Mutating a minibinder against a Chlamydiota acylphosphatase

The target is an acylphosphatase from Chlamydiota, or possibly one domain of that protein, with this sequence: MKEIIQLHAVFKGNVQGVFFRQHIKEYAEKLNVKGYVKNLKNGSVEMIAISDKQTLQTLLDQIIKKPGQGSISNIEKNYSKQNLKKFENFEILY

The starting design is a helical minibinder of 64 residues: DIMSKIKAIEKEIRRRLKKKNSPKARRLMRILRDLEKAVRTTPPEALPEILEDVEELMKEVKKL

Co-folded model of the target and the binder:
């Protein structure tokens, strides 16, 4: 049985206003990953994603490989096993 | 009024997508449905961000 963990990622680059959050949501839904993406005031995009580590790595690889019309210059990543947030789905938050 | 503008653009997007049945059109229709839900559930302060998303969706719909 695979351990469920949280990935907190912050994507930097040309990532707002180019369907980036919509691409992430599609990838997360196909992988049954729960959580959210949200625009941050500094122009970056925050993701919280809950799944096993292999699935979270697959999600990140897909986002990096096909970011849509945007471009990613940097990703800040943090994996956590404690105080996991619970989500019923994967949503864009405003 | 920003809400009226959002609703007008969403209506036009739906009209354009209604007559299409490609995988891309179905994807854009799903994004439209998510944005319609966001309008109903989001505080008014966030409506400008939703408008930006709706306008970006219209740009993609026009490429069809």
């Amino acid at each position: 049985m695979k351990e469920i963990i949280q990935l907190h990622a912050v994507f930097k680059g040309n990532v707002q206003g180019v369907f980036f959050r919509q691409h992430i949501k599609e990838y997360a839904e196909k992988l049954n990953v729960k959580g959210y993406v949200k625009n941050l005031k500094n122009g970056s995009v925050e993701m919280i994603a809950i799944s096993d580590k292999q699935t979270l790595q697959t999600l990140l690889d897909q986002i990096i490989k096909k970011p849509g019309q945007g471009s990613i210059s940097n990703i800040e990543k943090n994996y956590s096993k404690q105080n996991l947030k619970k989500f019923e789905n994967f949503e864009i938050l405003y | 009024d920003i809400m009226s503008k959002i609703k007008a653009i969403e209506k036009e997007i739906r009209r354009r997508l209604k007559k299409k049945n490609s995988p891309k059109a179905r994807r854009l229709m799903r994004i439209l449905r998510d944005l319609e839900k966001a309008v109903r559930t989001t505080p008014p302060e966030a409506l400008p961000e939703i408008l930006e998303d709706v306008e970006e969706l219209m740009k993609e719909v026009k490429k069809l």

The site on the target includes two aromatic loop residues, Phe19 and Tyr94, and a polar helical stretch bearing Arg21, Gln22, His23, Lys25 and Glu26. The binder meets it with its second and third helices. All structures and outcomes here are computed by comparing predicted complexes, and none is measured.

The first mutation, L57V, appears beneficial to predicted binding. Position 57, in the binder's third helix, rests against target Phe19 as either leucine or valine. The shorter side chain may fit the ring more comfortably, though the contacts alone do not explain the gain. This mutant becomes the best design so far.

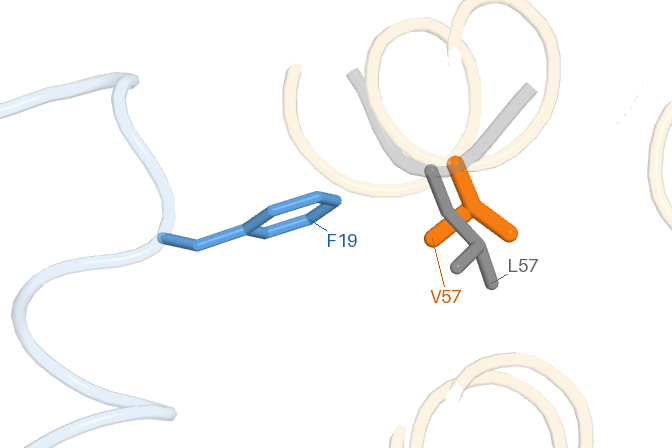
L57V beside target Phe19, with the old side chain gray, the new one orange and the target residue blue. These views use one predicted model apiece and draw its polar contacts as dashes; the text counts only contacts that most of the models share.

Per the model, I31T probably lowers affinity for the target. In the binder's second helix, Ile31 lies against target Gln22, whereas the smaller, more polar threonine touches target Phe19 instead. Losing the Gln22 contact may be the cost, and isoleucine stays.

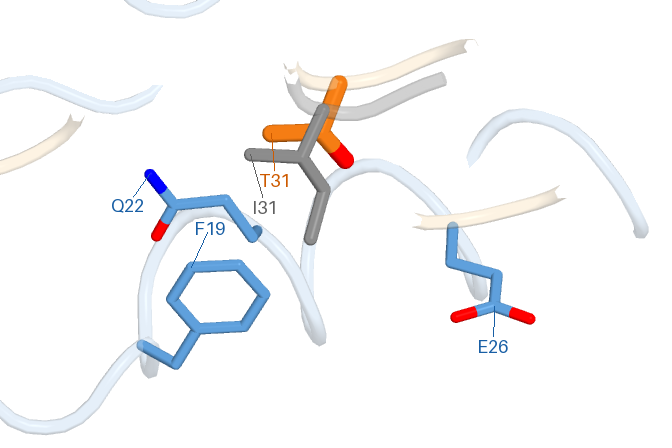
I31T with target Phe19, Gln22 and Glu26.

With T42K/D53Y, the binder is predicted to hold the target less firmly. Its loop residue Lys42 reaches target Glu91 and Tyr94, and its Tyr53 touches target Phe19, Gln22, Ile92 and Tyr94. However, replacing Asp53 removes a salt bridge to target Arg21 and a hydrogen bond to Tyr94. Those may be worth more than the added contacts, although neither mutation is tested alone. Both are dropped.

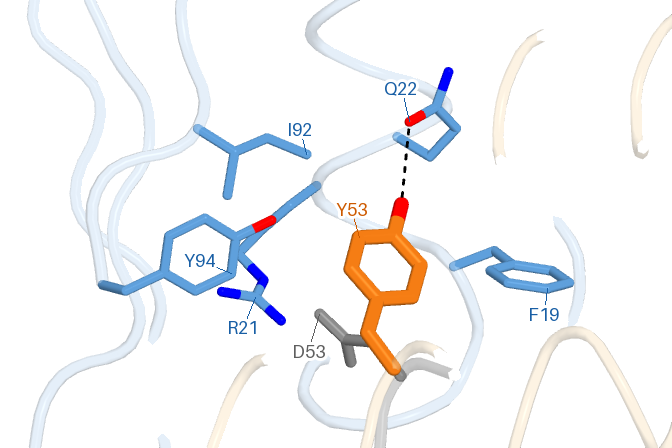
D53Y among target Phe19, Arg21, Gln22, Ile92 and Tyr94.

Compared with the best design so far, the binder carrying R27N/I31Y shows a loss of predicted affinity. Binder Tyr31 adds a hydrogen bond to target Gln22 and contacts with Phe19 and Ile92, but the short, neutral Asn27 gives up arginine's salt bridge to target Glu26. Either the lost reach at 27 or the added bulk at 31 could be responsible, and neither is kept.

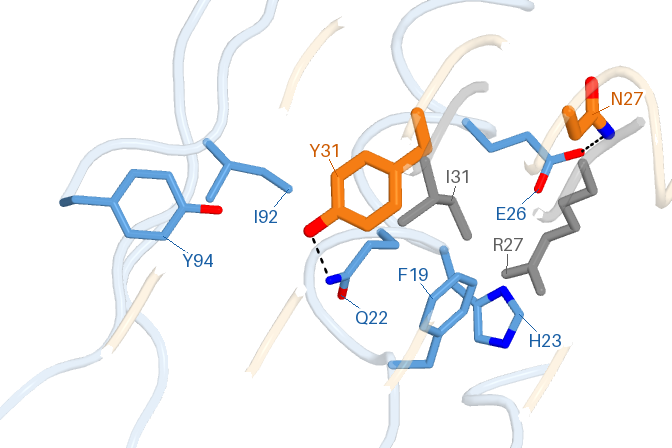
R27N/I31Y with target Phe19, Gln22, Glu26 and Ile92.

R27F appears inconsequential for modelled binding. The binder loses this position's salt bridge to target Glu26, while the new ring lies against target Phe19, His23 and Glu26. Broader packing seems to pay for the lost charge pair, and the best design so far keeps arginine.

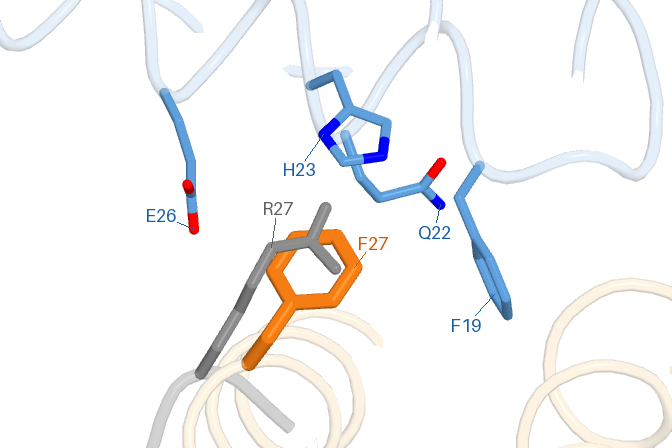
R27F with target Phe19, Gln22, His23 and Glu26.

According to the model, L35F/T42M probably lowers affinity. Binder Leu35 and Thr42 only graze target Tyr94; in the mutant, Phe35 meets target Gln22 and Met42 settles against Tyr94. These added contacts do not explain the decline, and the pair is set aside.

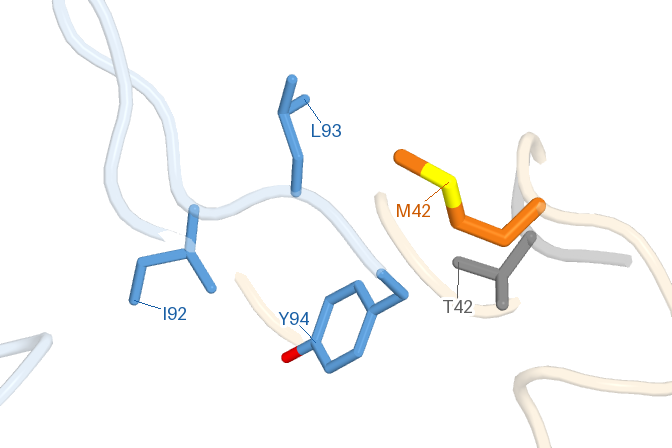
T42M near target Ile92, Leu93 and Tyr94.

With E49D/V57M, the binder is expected to grip the target less firmly. Binder Glu49 forms a salt bridge with target Arg21 and a hydrogen bond with Asn39; the shorter aspartate loses both but still touches target Tyr94. Binder Met57 stays on target Phe19, putting a longer side chain where a shorter one has helped. Either change could matter, and both are discarded.

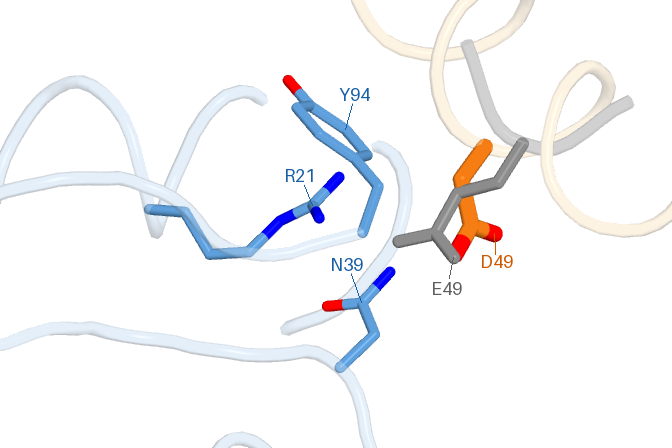
E49D with target Arg21, Asn39 and Tyr94.

Against the best design so far, the L35W/K37R mutant shows a large loss of computed affinity. Binder Leu35 and Lys37 sit at the fringes of target Tyr94 and Glu91, respectively. The model cannot place the mutant reliably, so there are no new contacts to interpret. Tryptophan may be too bulky here, but that is conjecture. The pair is dropped.

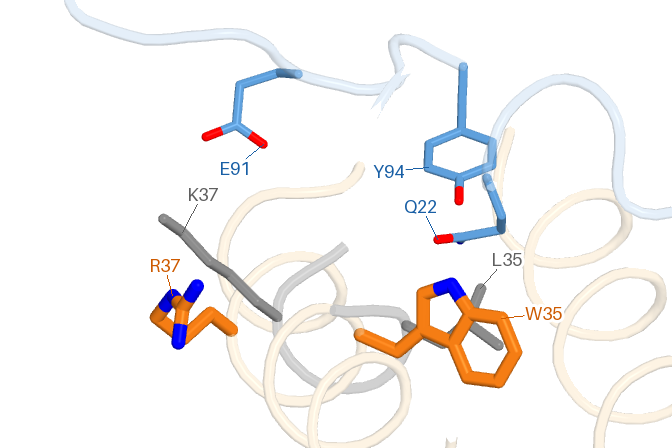
L35W/K37R with target Gln22, Glu91 and Tyr94.

E60A appears to make no real difference to predicted binding. In the binder's third helix, alanine touches target Phe19 just as glutamate does, which suggests that this contact does not need the charged end of the side chain. The best design so far is unchanged.

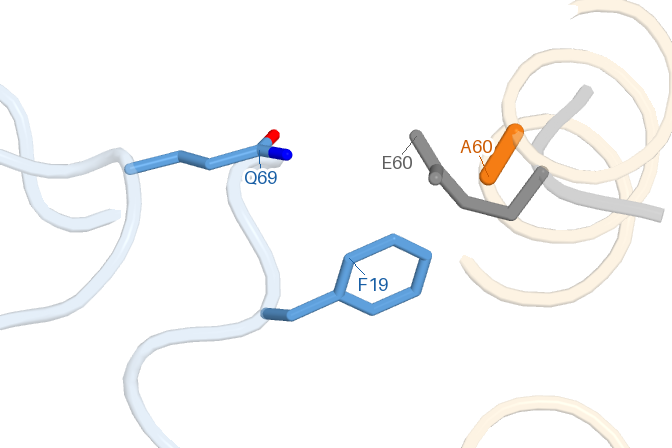
E60A near target Phe19 and Gln69.

Per the model, I50V/E60H probably does not alter affinity. Binder Val50 keeps isoleucine's contact with target Tyr94, and His60 keeps glutamate's with target Phe19. Elsewhere, binder Leu28 and Asp53 gain packing against those rings, while Asp34 loses its salt bridge to target Lys25. The pair seems tolerated but is not adopted.

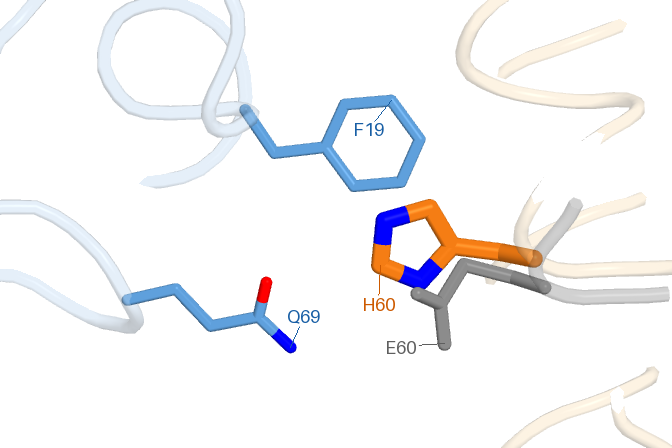
E60H near target Phe19 and Gln69.

With I31E/L35P, the binder is predicted to hold the target far less firmly. Binder Ile31 normally rests on target Gln22 and Leu35 brushes target Tyr94, but the mutant has no trustworthy bound arrangement. Proline lacks the backbone hydrogen that a helix needs, and glutamate puts a charge in place of a hydrophobic side chain, so either could disturb the second helix. Both are rejected.

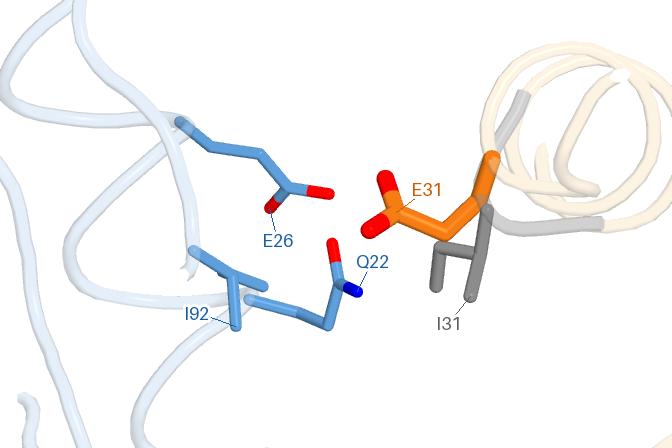
I31E laid onto the earlier design's pose, with target Gln22, Glu26 and Ile92.

Relative to the best design so far, the binder carrying E49A/E60A shows a gain in predicted affinity. Binder Ala49 gives up glutamate's bonds to target Arg21 and Asn39 and only skims Tyr94. Binder Ala60 stays on target Phe19, and Asp53 now lies against the Tyr94 ring. Since E60A alone changes little, the gain probably depends on E49A. Alanine favors helices and may relieve repulsion with the binder's own Asp53, one turn away. Both mutations are carried forward.

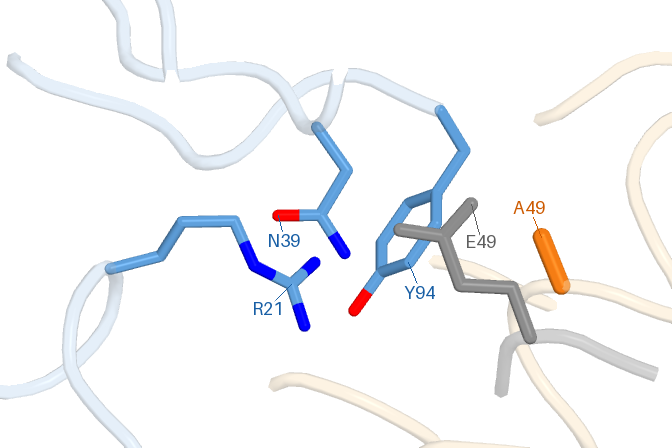
E49A with target Arg21, Asn39 and Tyr94.

I50W/E56Y appears strongly detrimental to modelled binding. Beforehand, binder Ile50 contacts target Tyr94 and Glu56 contacts target Phe19; afterward, the binder's placement is too uncertain to read. Large rings may crowd these two aromatic contacts, though the effects cannot be separated. Neither is kept.

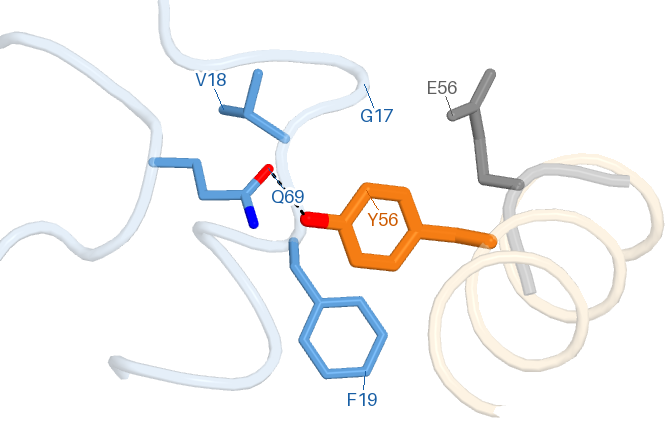
E56Y with target Gly17, Val18, Phe19 and Gln69.

The model suggests that R27F/E56Q probably boosts affinity. Binder Phe27 exchanges the salt bridge to target Glu26 for packing against Phe19, Gln22 and His23. Binder Gln56 keeps the Phe19 contact and adds a hydrogen bond to the backbone of target Gly17, while binder Asp34 loses its bridge to target Lys25. R27F alone is neutral in an earlier design, so the gain may come from E56Q or from the combination. Both join the best design so far.

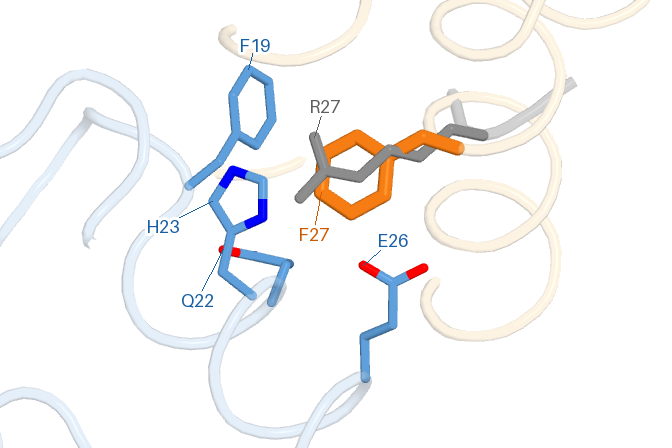
R27F beside target Phe19, Gln22, His23 and Glu26.

With D1S/I31T, the binder is expected to hold the target about as firmly. Binder residue 1 makes no lasting target contact in either form, and Thr31 only brushes target Phe19 and Gln22, which isoleucine contacts more fully. The earlier penalty for I31T does not recur, hinting that its effect depends on its surroundings. This mutant is not adopted.

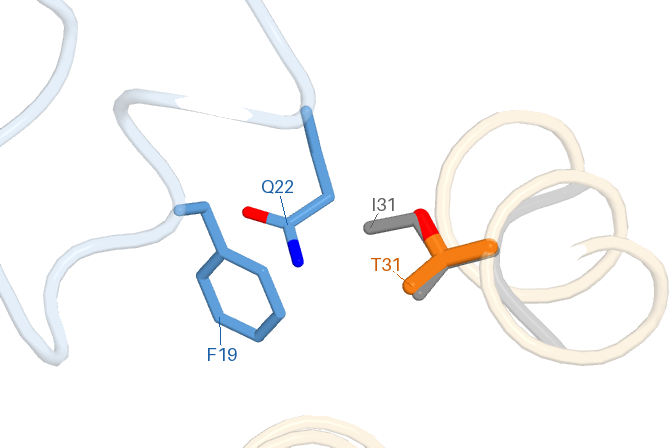
I31T with target Phe19 and Gln22.

Compared with the best design so far, the I31T/D34V mutant shows a gain in computed affinity. Binder Thr31 preserves the contacts with target Phe19 and Gln22, and Val34 lies against target Lys25, which Asp34 by now scarcely reaches. Binder Lys37 gains a salt bridge to target Glu91 and Phe27 reaches target Glu26, although binder Gln56 loses its hydrogen bond and its Phe19 contact. Because I31T has not helped before, D34V is the likelier contributor, perhaps because valine suits lysine's long hydrocarbon stem. Both are retained.

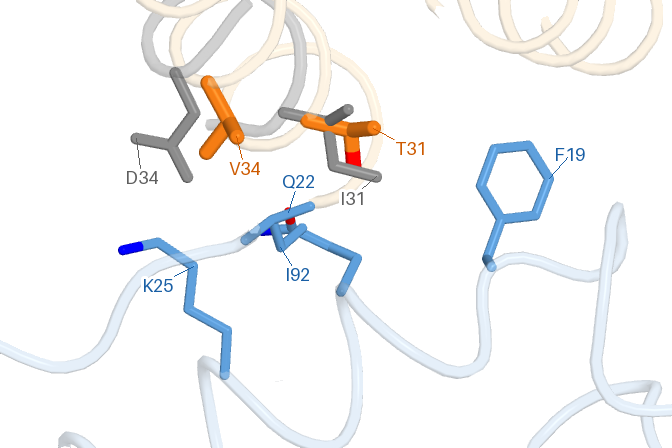
I31T/D34V with target Phe19, Gln22, Lys25 and Ile92.

R30K/V34Q appears highly detrimental to predicted binding. Binder Arg30 both rests against target Glu26 and forms a salt bridge with it, whereas lysine pairs with target Glu29 instead, so keeping a charge need not keep its partner. Binder Gln34 still touches target Lys25 but is more polar than valine, and binder Ala49 loses contact with target Tyr94. Either mutation may account for the large loss, and both are dropped.

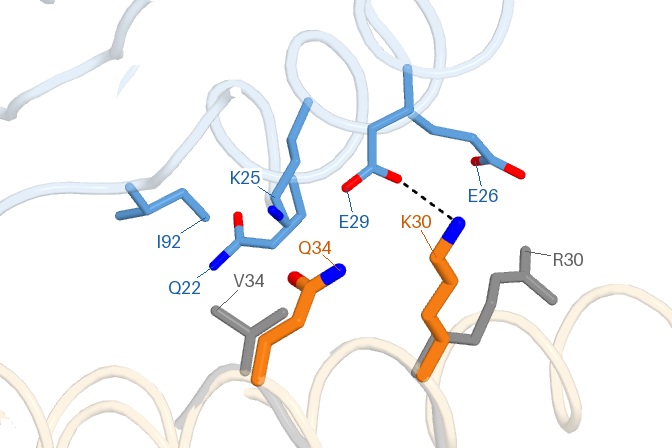
R30K/V34Q with target Gln22, Lys25, Glu26 and Glu29.

Per the model, R33D/T42N probably leaves affinity unchanged. Binder position 33 has no persistent target contact with either charge, and loop position 42 only grazes target Tyr94 before and after. Both seem too peripheral for these changes to matter, and neither is adopted.

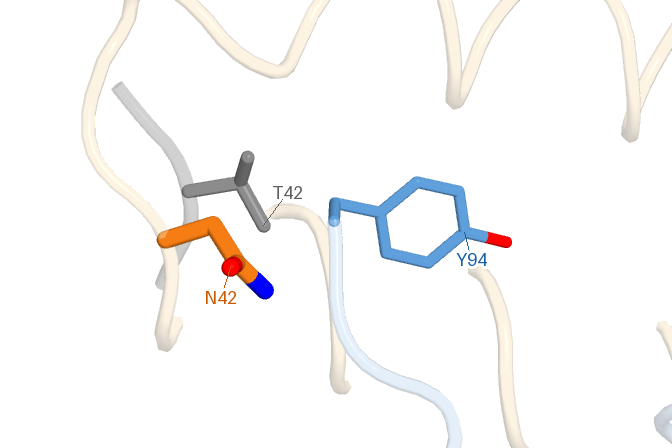
T42N near target Tyr94.

The best design overall carries R27F/I31T/D34V/E49A/E56Q/L57V/E60A. It is predicted to bind far better than the starting design, with a confidently modelled interface, and has this sequence: DIMSKIKAIEKEIRRRLKKKNSPKARFLMRTLRVLEKAVRTTPPEALPAILEDVEQVMKAVKKL

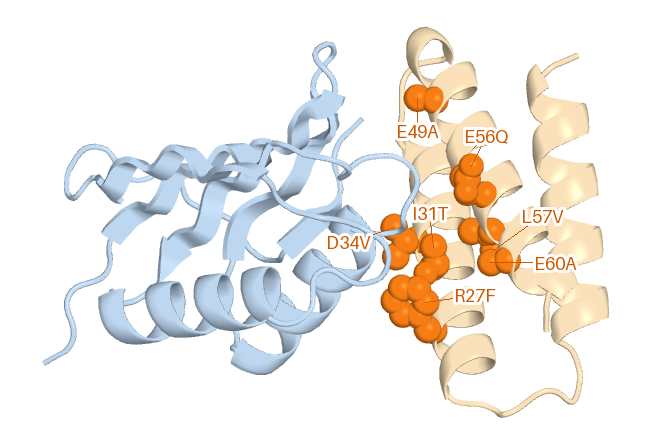
The final complex, with the target pale blue, the binder pale orange and side chains that differ from the start as orange spheres.

The predictions favor a binder that covers both of the target's aromatic loop residues, mostly with small or medium nonpolar side chains. Binder Phe27, Leu28, Thr31, Val57 and Ala60 surround target Phe19, while binder Ala38, Ala46, Ala49 and Ile50 meet target Tyr94. Along the target's helix, the favored side chains are an aromatic ring at binder position 27, accompanied here by Gln56, and a compact hydrophobic group at 34 against target Lys25.

The favored charges have specific partners: binder Asp53 pairs with target Arg21 and hydrogen bonds to Tyr94, binder Arg30 pairs with target Glu26, and binder Lys37 with target Glu91. The binder's original acids at 34, 49, 56 and 60 seem dispensable. The predictions argue against replacing binder Arg30 or Asp53, adding large rings at 31, 35, 50 or 56, or putting proline in the second helix, although each of these cautions rests on mutations tested in pairs.